The target is a DUF3703 domain-containing protein from Acidovorax, or possibly one domain of it. Its site centres on a helix and the following loop, which a 92-residue minibinder covers with strands and loops.

Target sequence: MNKLSDPRSATTFDPVVFERLLARYEALPETDAEAKWLTLEAAHVVGQSRFTPHWRTHVAMLQLALATKNGPEFAGQLLRLALVPLGHLLKRLPLGNPGRANVSAFEPMSVRADIAELIAATRLAS

Starting binder sequence: MTKEEAREKTKDIREKYAEEFIKKALKIDPNVTIDPSGDVIPNKDSDDDDAYILWQAVTAYPPDDDDPDVLIIIININDDGITDIKLFYRYR

Backbone model:
């Protein structure tokens, strides 16, 4: 089994990896939306188990949706921000979920391979 | 230019800003833990295949707080040298 795609191996909160992912997000050009979304999806997978990283990730997703004028994503991220406190209160955190509006908000899933690869590369970065 | 050359050419300036941030962070709270991590990525806004973005996050983790202070150093570089330097502070 590839441990990088296992949602349980990605759910232990690593604050170093999380902050590196957000730094990468800030550094990526605004025009490289694919890379920026991939980076935030990875941050969601890593950070969703803790309230503040989970919240920070959805704020960044909301901001990116606004910057790219993606109305459906923006509306979805507003909903997901409202659901963050509920998810943590009820301990219903969908392991492996990338946090995008195009997936169910509470559906656990295998970590996508591109997300898992980015997380692994970020863990090794120096 | 290669990724390794980009790393080497930006090292002194990254270290300068990192040292200034670390010194301030330790003066405020000597119990913080520092993580100076970064990477080199291609600059897809450039038509030039040898243009890179060097980012480094210098993170100061307080012992009883999940929200660290961060300096993000972002350097654009190509064969002509450093073309842009951005410093981004993220705070708790």
């Amino acid at each position: 089994m590839n441990k990088l795609s296992d949602p349980r191996s990605a759910t232990t909160f690593d604050p170093v990896v999380f902050e590196r992912l957000l730094a990468r997000y800030e550094a990526l050009p605004e025009t490289d939306a694919e890379a920026k979304w991939l980076t935030l999806e990875a941050a969601h997978v890593v950070g969703q188990s803790r309230f503040t990283p989970h919240w920070r990730t959805h704020v960044a997703m909301l901001q990116l949706a606004l910057a790219t004028k993606n109305g459906p994503e923006f509306a979805g991220q507003l909903l997901r921000l409202a659901l963050v406190p509920l998810g943590h209160l009820l301990k219903r955190l969908p392991l492996g979920n990338p946090g995008r509006a195009n997936v169910s908000a509470f559906e656990p899933m295998s970590v996508r391979a591109d997300i898992a690869e980015l997380i692994a590369a970020t863990r090794l970065a120096s | 230019m290669t990724k390794e050359e980009a790393r080497e050419k930006t090292k002194d300036i990254r270290e300068k800003y990192a040292e200034e941030f670390i010194k301030k962070a330790l003066k405020i709270d000597p119990n913080v833990t520092i993580d100076p991590s970064g990477d080199v990525i291609p600059n897809k806004d450039s038509d030039d295949d040898d243009a890179y973005i060097l980012w480094q996050a210098v993170t100061a983790y307080p012992p009883d707080d999940d929200d660290p202070d961060v300096l993000i150093i972002i350097i654009n570089i190509n064969d002509d040298g450093i073309t842009d330097i951005k410093l981004f502070y993220r705070y708790r």

The target helix presents small, nonpolar Ala23 and Ala27 amid charged Glu19, Arg20, Arg24 and Glu26. The loop runs from Leu28 to Asp32, and another target helix contributes Arg56. All structures and outcomes here are computational estimates, not measurements. Each design makes substitutions in the current lead, the best binder so far, beginning with the starting sequence.

Problem: Binder Gly38 grazes target Ser126, and binder Ile41 rests against target Leu28. What do G38Y and I41F do together?

Solution: The design is inferior by the score, with no reliable pose. The aromatic rings may crowd the interface, but neither can be blamed individually.

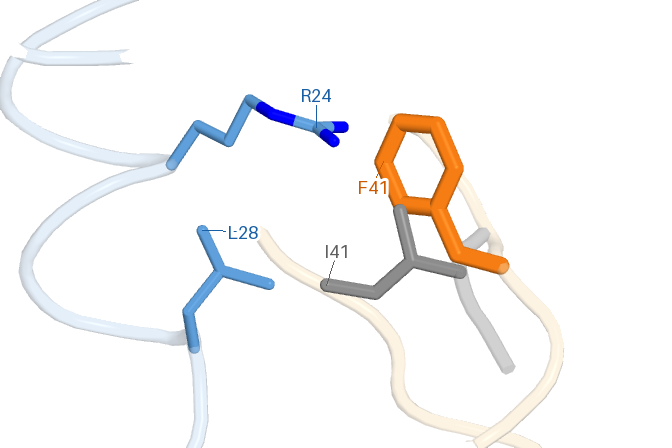
I41F is overlaid on the earlier pose near target Arg24 and Leu28, with the old side chain gray, the new one orange and target residues blue. Here and below, any dashes link polar atoms that lie close in one sampled model; only those that persist from model to model count as bonds in the text.

Problem: Binder Arg90 lies against target Arg56, although both are positive. How does R90N fare?

Solution: It is predicted to be very harmful, and the binder's placement becomes uncertain. Arginine's long side chain may contribute more than the repulsion costs.

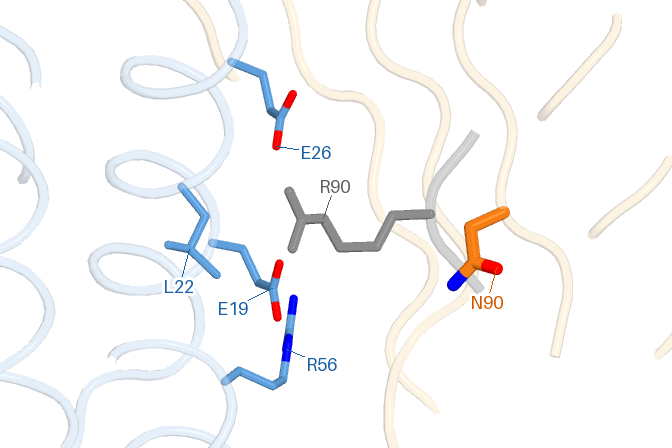
R90N is overlaid on the earlier pose near target Glu19, Glu26 and Arg56.

Problem: Binder Gly38, on the second strand, only brushes target Ser126. What follows from G38I alone?

Solution: The modelled interaction gets much weaker, leaving no dependable pose. Both designs that enlarge this glycine suffer, suggesting limited room or a need for its backbone flexibility.

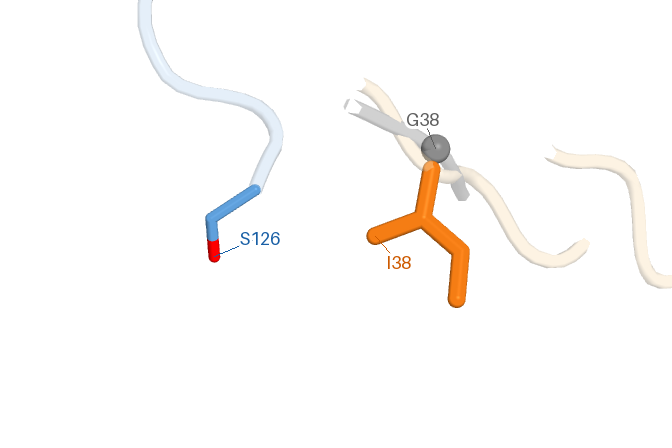
G38I is overlaid on the earlier pose beside target Ser126.

Problem: Binder Ile72, on the fourth strand, touches target Ala23 and Glu26. What is expected of I72E?

Solution: It is expected to hurt greatly. The new contacts are uncertain, but a carboxylate would probably cover the alanine poorly and repel the target's glutamate.

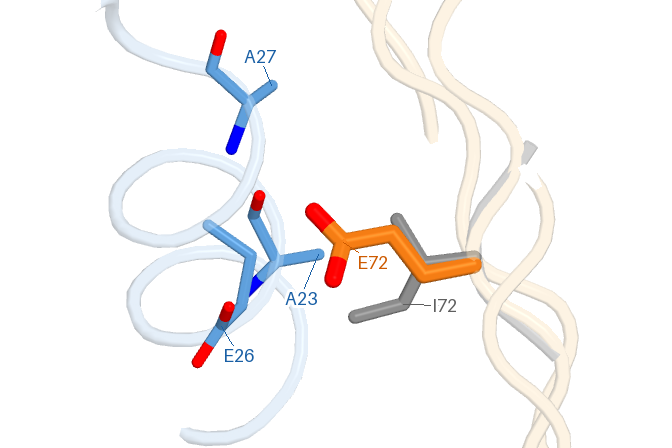
I72E is overlaid on the earlier pose near target Ala23, Glu26 and Ala27.

Problem: Binder Ile53, on the third strand, meets target Pro29, while binder loop residue Asp66 has no steady partner. How does I53T with D66E compare?

Solution: The design is far inferior by the score and cannot be placed reliably. Smaller, polar threonine may suit the proline less well, though the substitutions are not tested separately.

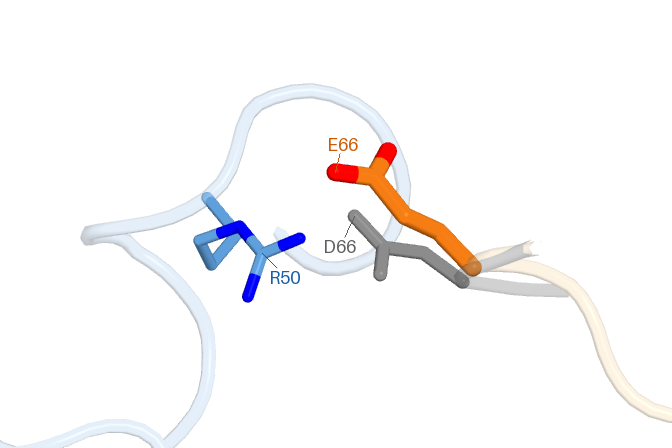
D66E is overlaid on the earlier pose near target Arg50.

Problem: Binder Ile74, on the fourth strand, covers target Ala27. Does I74M change anything?

Solution: The modelled interaction gets much weaker, and the pose is unresolved. Both residues are hydrophobic, so isoleucine's branched shape and preference for strands may matter.

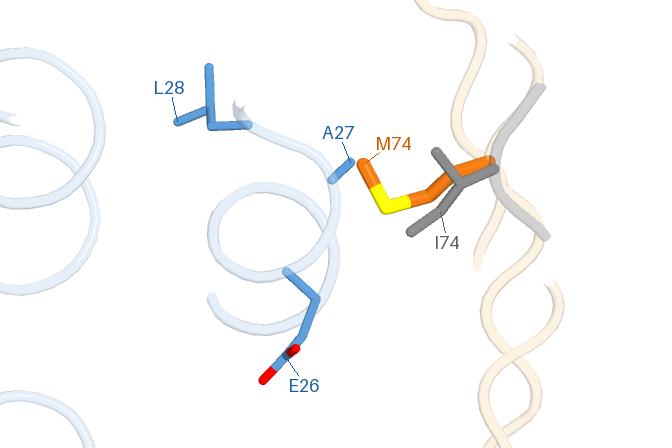
I74M is overlaid on the earlier pose near target Glu26, Ala27 and Leu28.

Problem: Binder Phe88, on the fifth strand, leans on target Glu26. What does F88K do?

Solution: It is predicted to be helpful, and this design becomes the current lead. Binder Lys88 forms a salt bridge with target Glu26 and hydrogen-bonds to its backbone. This charge pairing apparently outweighs losses elsewhere, including the hydrogen bond from binder Ser37 to target Arg20.

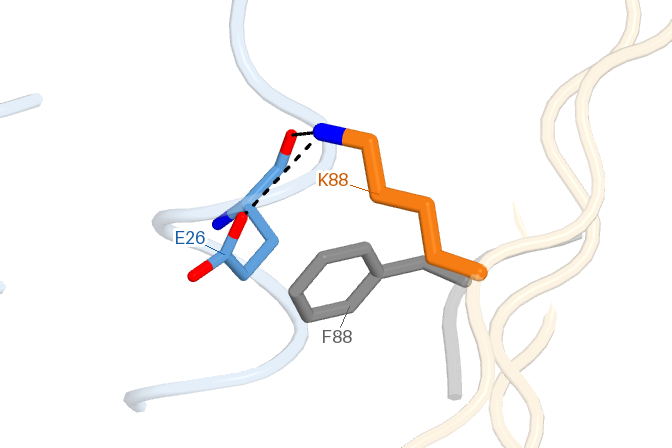
F88K is shown beside target Glu26.

Problem: Binder Asp84, also on the fifth strand, makes no consistent target contact. How does D84V fare?

Solution: It is expected to hurt badly, and no trustworthy pose emerges. Interface contacts do not explain this result.

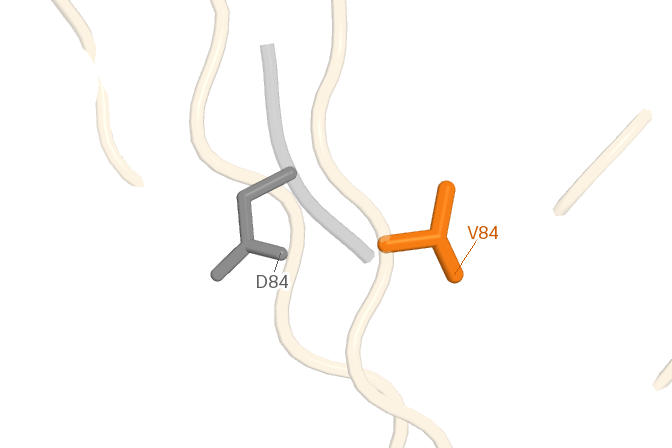
D84V is overlaid on the earlier pose, with no target residue close enough to draw.

Problem: Binder loop residue Ser37 rests against target Arg20. What follows from S37G?

Solution: The modelled interaction gets much stronger, so S37G joins F88K in the current lead. The glycine only skims target Arg20, Ala125 and Ser126, but binder Gly38 gains a backbone-to-backbone hydrogen bond with target Ser126, and binder Ile53 reaches target Ala27. Although binder Tyr61 loses touch with target Pro15, glycine's flexibility may allow a better overall fit.

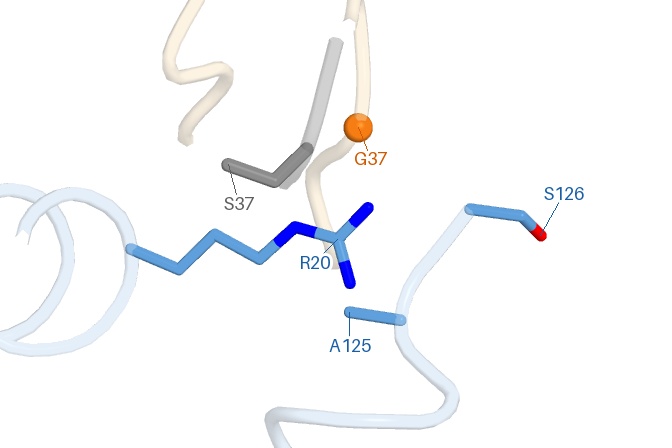
S37G is shown with target Arg20, Ala125 and Ser126.

Problem: Binder Trp55, on the third strand, spans target Arg20, Ala23, Arg24 and Ala27. What is expected of W55V?

Solution: It is predicted to be harmful. Valine keeps the alanine contacts but loses the arginines, probably because it lacks the reach of tryptophan's broad ring.

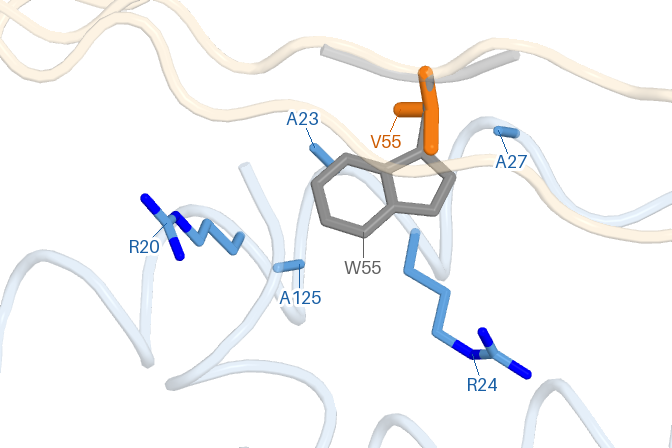
W55V is shown with target Arg20, Ala23, Arg24 and Ala27.

Problem: Binder Ile41 touches target Leu28, while binder Asp45 lies against target Pro29 and hydrogen-bonds to target Thr31. How does I41V with D45H compare?

Solution: The design is far inferior by the score. Valine scarcely reaches target Arg24 and Leu28, while histidine touches target Thr31 and Asp32 and bonds to the threonine's backbone. Poorer packing along the target loop is a plausible cause, and either substitution could contribute.

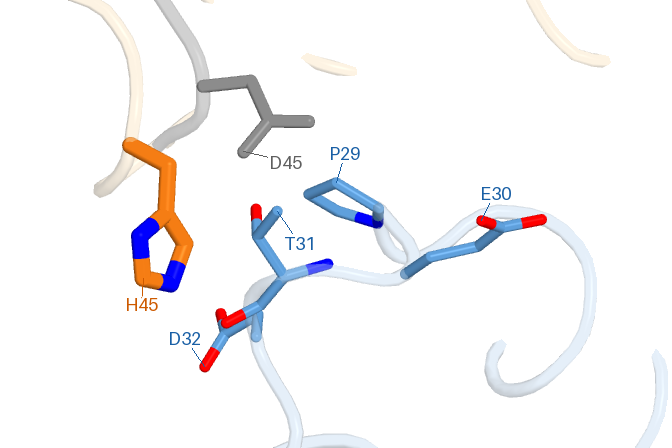
D45H is shown with target Pro29, Glu30, Thr31 and Asp32.

Problem: Binder Asp35, on the first strand, touches target Val16 and forms a salt bridge with target Arg20. What does D35N do?

Solution: It is predicted to be harmless but brings no gain, so the current lead stands. Asparagine keeps the valine contact and loses the bridge. New hydrogen bonds from binder Tyr61 to the backbone of target Pro15 and Val16 may compensate.

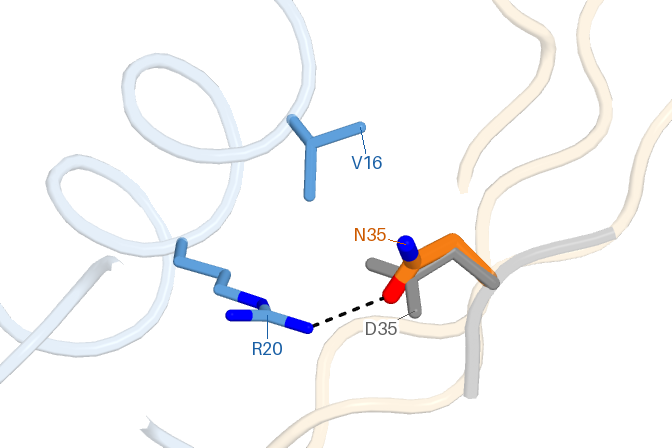
D35N is shown with target Val16 and Arg20.

Problem: Binder Trp55 covers the target helix from Arg20 to Ala27, and binder Ile74 meets target Glu26 and Ala27. What follows from W55D with I74Y?

Solution: The modelled interaction gets much weaker, with no reliable placement. Aspartate probably strips away nonpolar cover, and tyrosine may fit poorly, but their effects cannot be separated.

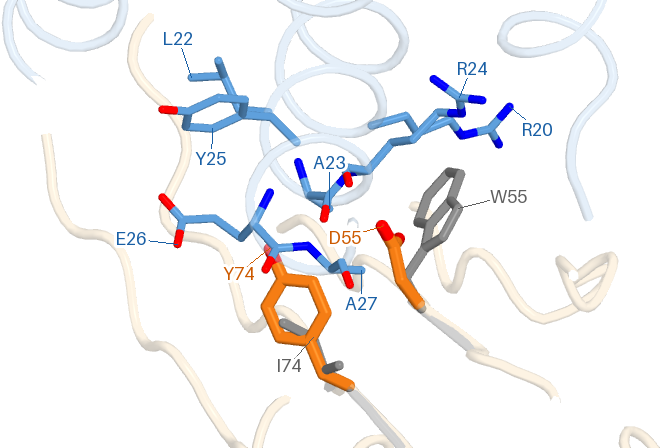
W55D and I74Y are overlaid on the earlier pose near target Arg20, Ala23, Arg24, Glu26 and Ala27.

Problem: Binder Asp35 pairs with target Arg20, and both it and binder Tyr61, on the third strand, touch target Val16. How does D35E with Y61L fare?

Solution: The design is superior by the score, and both substitutions enter the current lead. Glutamate keeps aspartate's contacts, while leucine settles against target Pro15. Binder Arg90 gains a salt bridge with target Glu19, though binder Gly38 loses its bond to target Ser126. The nonpolar contact and added charge pair may explain the gain, which cannot be assigned to either substitution alone.

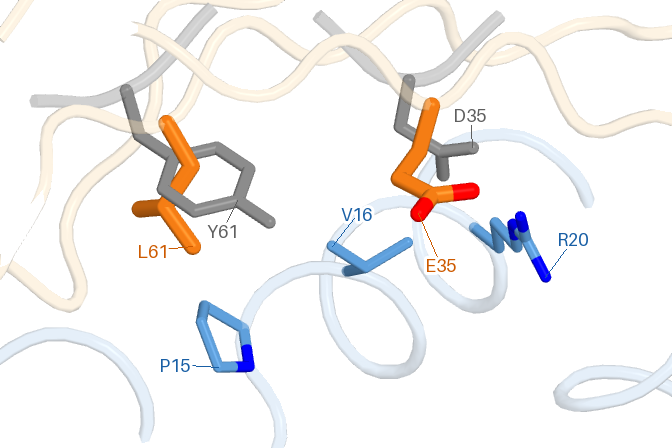
D35E and Y61L are shown with target Pro15, Val16 and Arg20.

Problem: Binder loop residue Asp45 still touches target Pro29 and hydrogen-bonds to target Thr31. What is expected of D45S?

Solution: The design is about level by the score and is not kept. Serine hardly reaches either partner, and binder Lys44 loses its salt bridge with target Asp32. A new backbone hydrogen bond from binder Pro36 to target Arg20 may offset these losses.

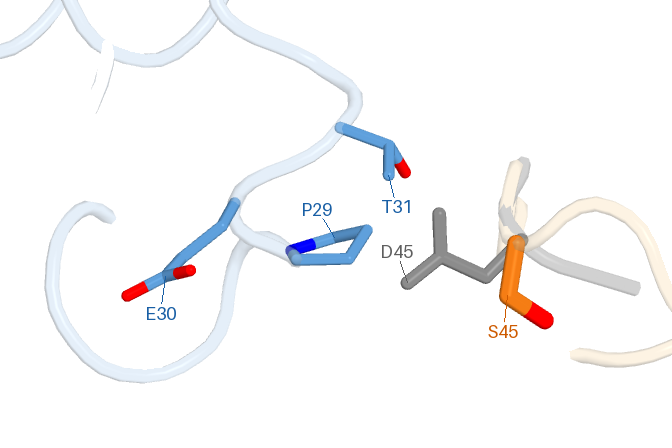
D45S is shown with target Pro29, Glu30 and Thr31.

Problem: Binder Asp66 now rests on target Phe13 and forms a salt bridge with target Arg50. What does D66N do?

Solution: The modelled interaction stays about the same, and the current lead remains. Asparagine touches both partners without the bridge, while the backbone of binder Pro36 bonds to target Arg20. The charge here seems dispensable.

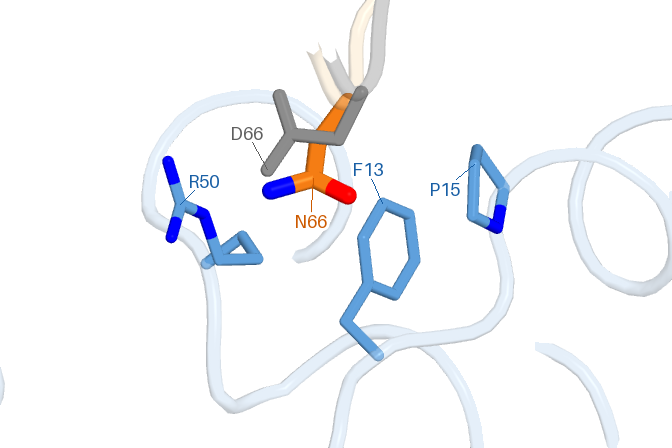
D66N is shown with target Phe13, Pro15 and Arg50.

Problem: Binder Ile53 contacts target Ala27 and Pro29, while binder Arg90 pairs with target Glu19 beside target Arg56. How does I53M with R90E compare?

Solution: The pair is predicted to be very harmful, leaving the pose uncertain. Reversing the charge could repel target Glu19, and methionine may fit less snugly, so either may be responsible.

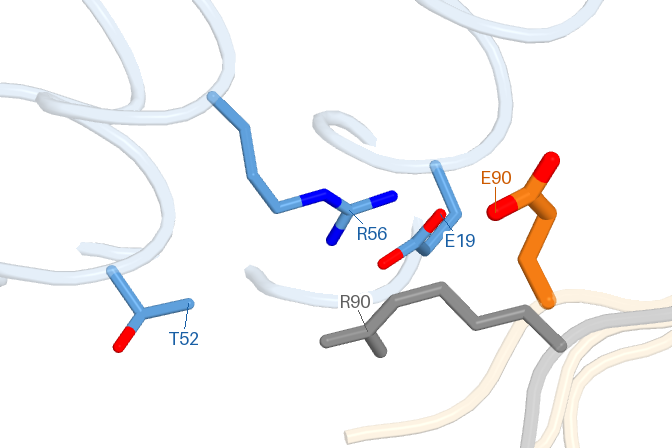
R90E is overlaid on the earlier pose near target Glu19, Thr52 and Arg56.

Problem: Binder Ile41, on the second strand, lies against target Ala27 and Leu28. What follows from I41M?

Solution: It is expected neither to help nor to hurt, and is not carried forward. Methionine preserves both contacts, suggesting that a flexible nonpolar chain serves about as well here.

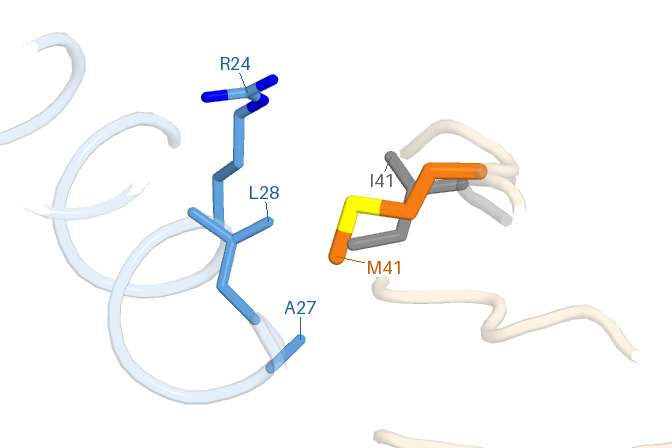
I41M is shown with target Arg24, Ala27 and Leu28.

The best design overall carries D35E, S37G, Y61L and F88K, and is far superior to the start by the score.

Final binder sequence: MTKEEAREKTKDIREKYAEEFIKKALKIDPNVTIEPGGDVIPNKDSDDDDAYILWQAVTALPPDDDDPDVLIIIININDDGITDIKLKYRYR

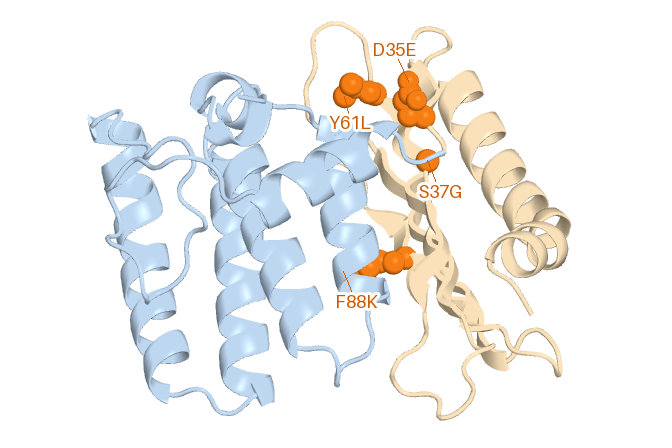
The whole final complex is shown with the target pale blue, the binder pale orange and the side chains that differ from the start as orange spheres.

The predictions favor a nonpolar binder surface over target Ala23, Ala27, Leu28 and Pro29. The binder supplies it with broad Trp55, branched Ile53, Ile72 and Ile74, and isoleucine or methionine at position 41. Around this patch they favor long positive side chains, with binder Lys88 facing target Glu26 and binder Arg90 facing target Glu19. They also prefer glycine at binder positions 37 and 38, and binder Glu35 together with Leu61.

Small neutral polar residues are individually tolerated at binder positions 35, 45 and 66, so not every modelled salt bridge or hydrogen bond is essential. The predictions argue against shrinking binder Trp55, putting acids over the target's alanines, enlarging binder Gly38, or replacing binder Ile74 or Arg90. They also favor keeping binder Asp84 over valine, even though it has no steady contact with the target.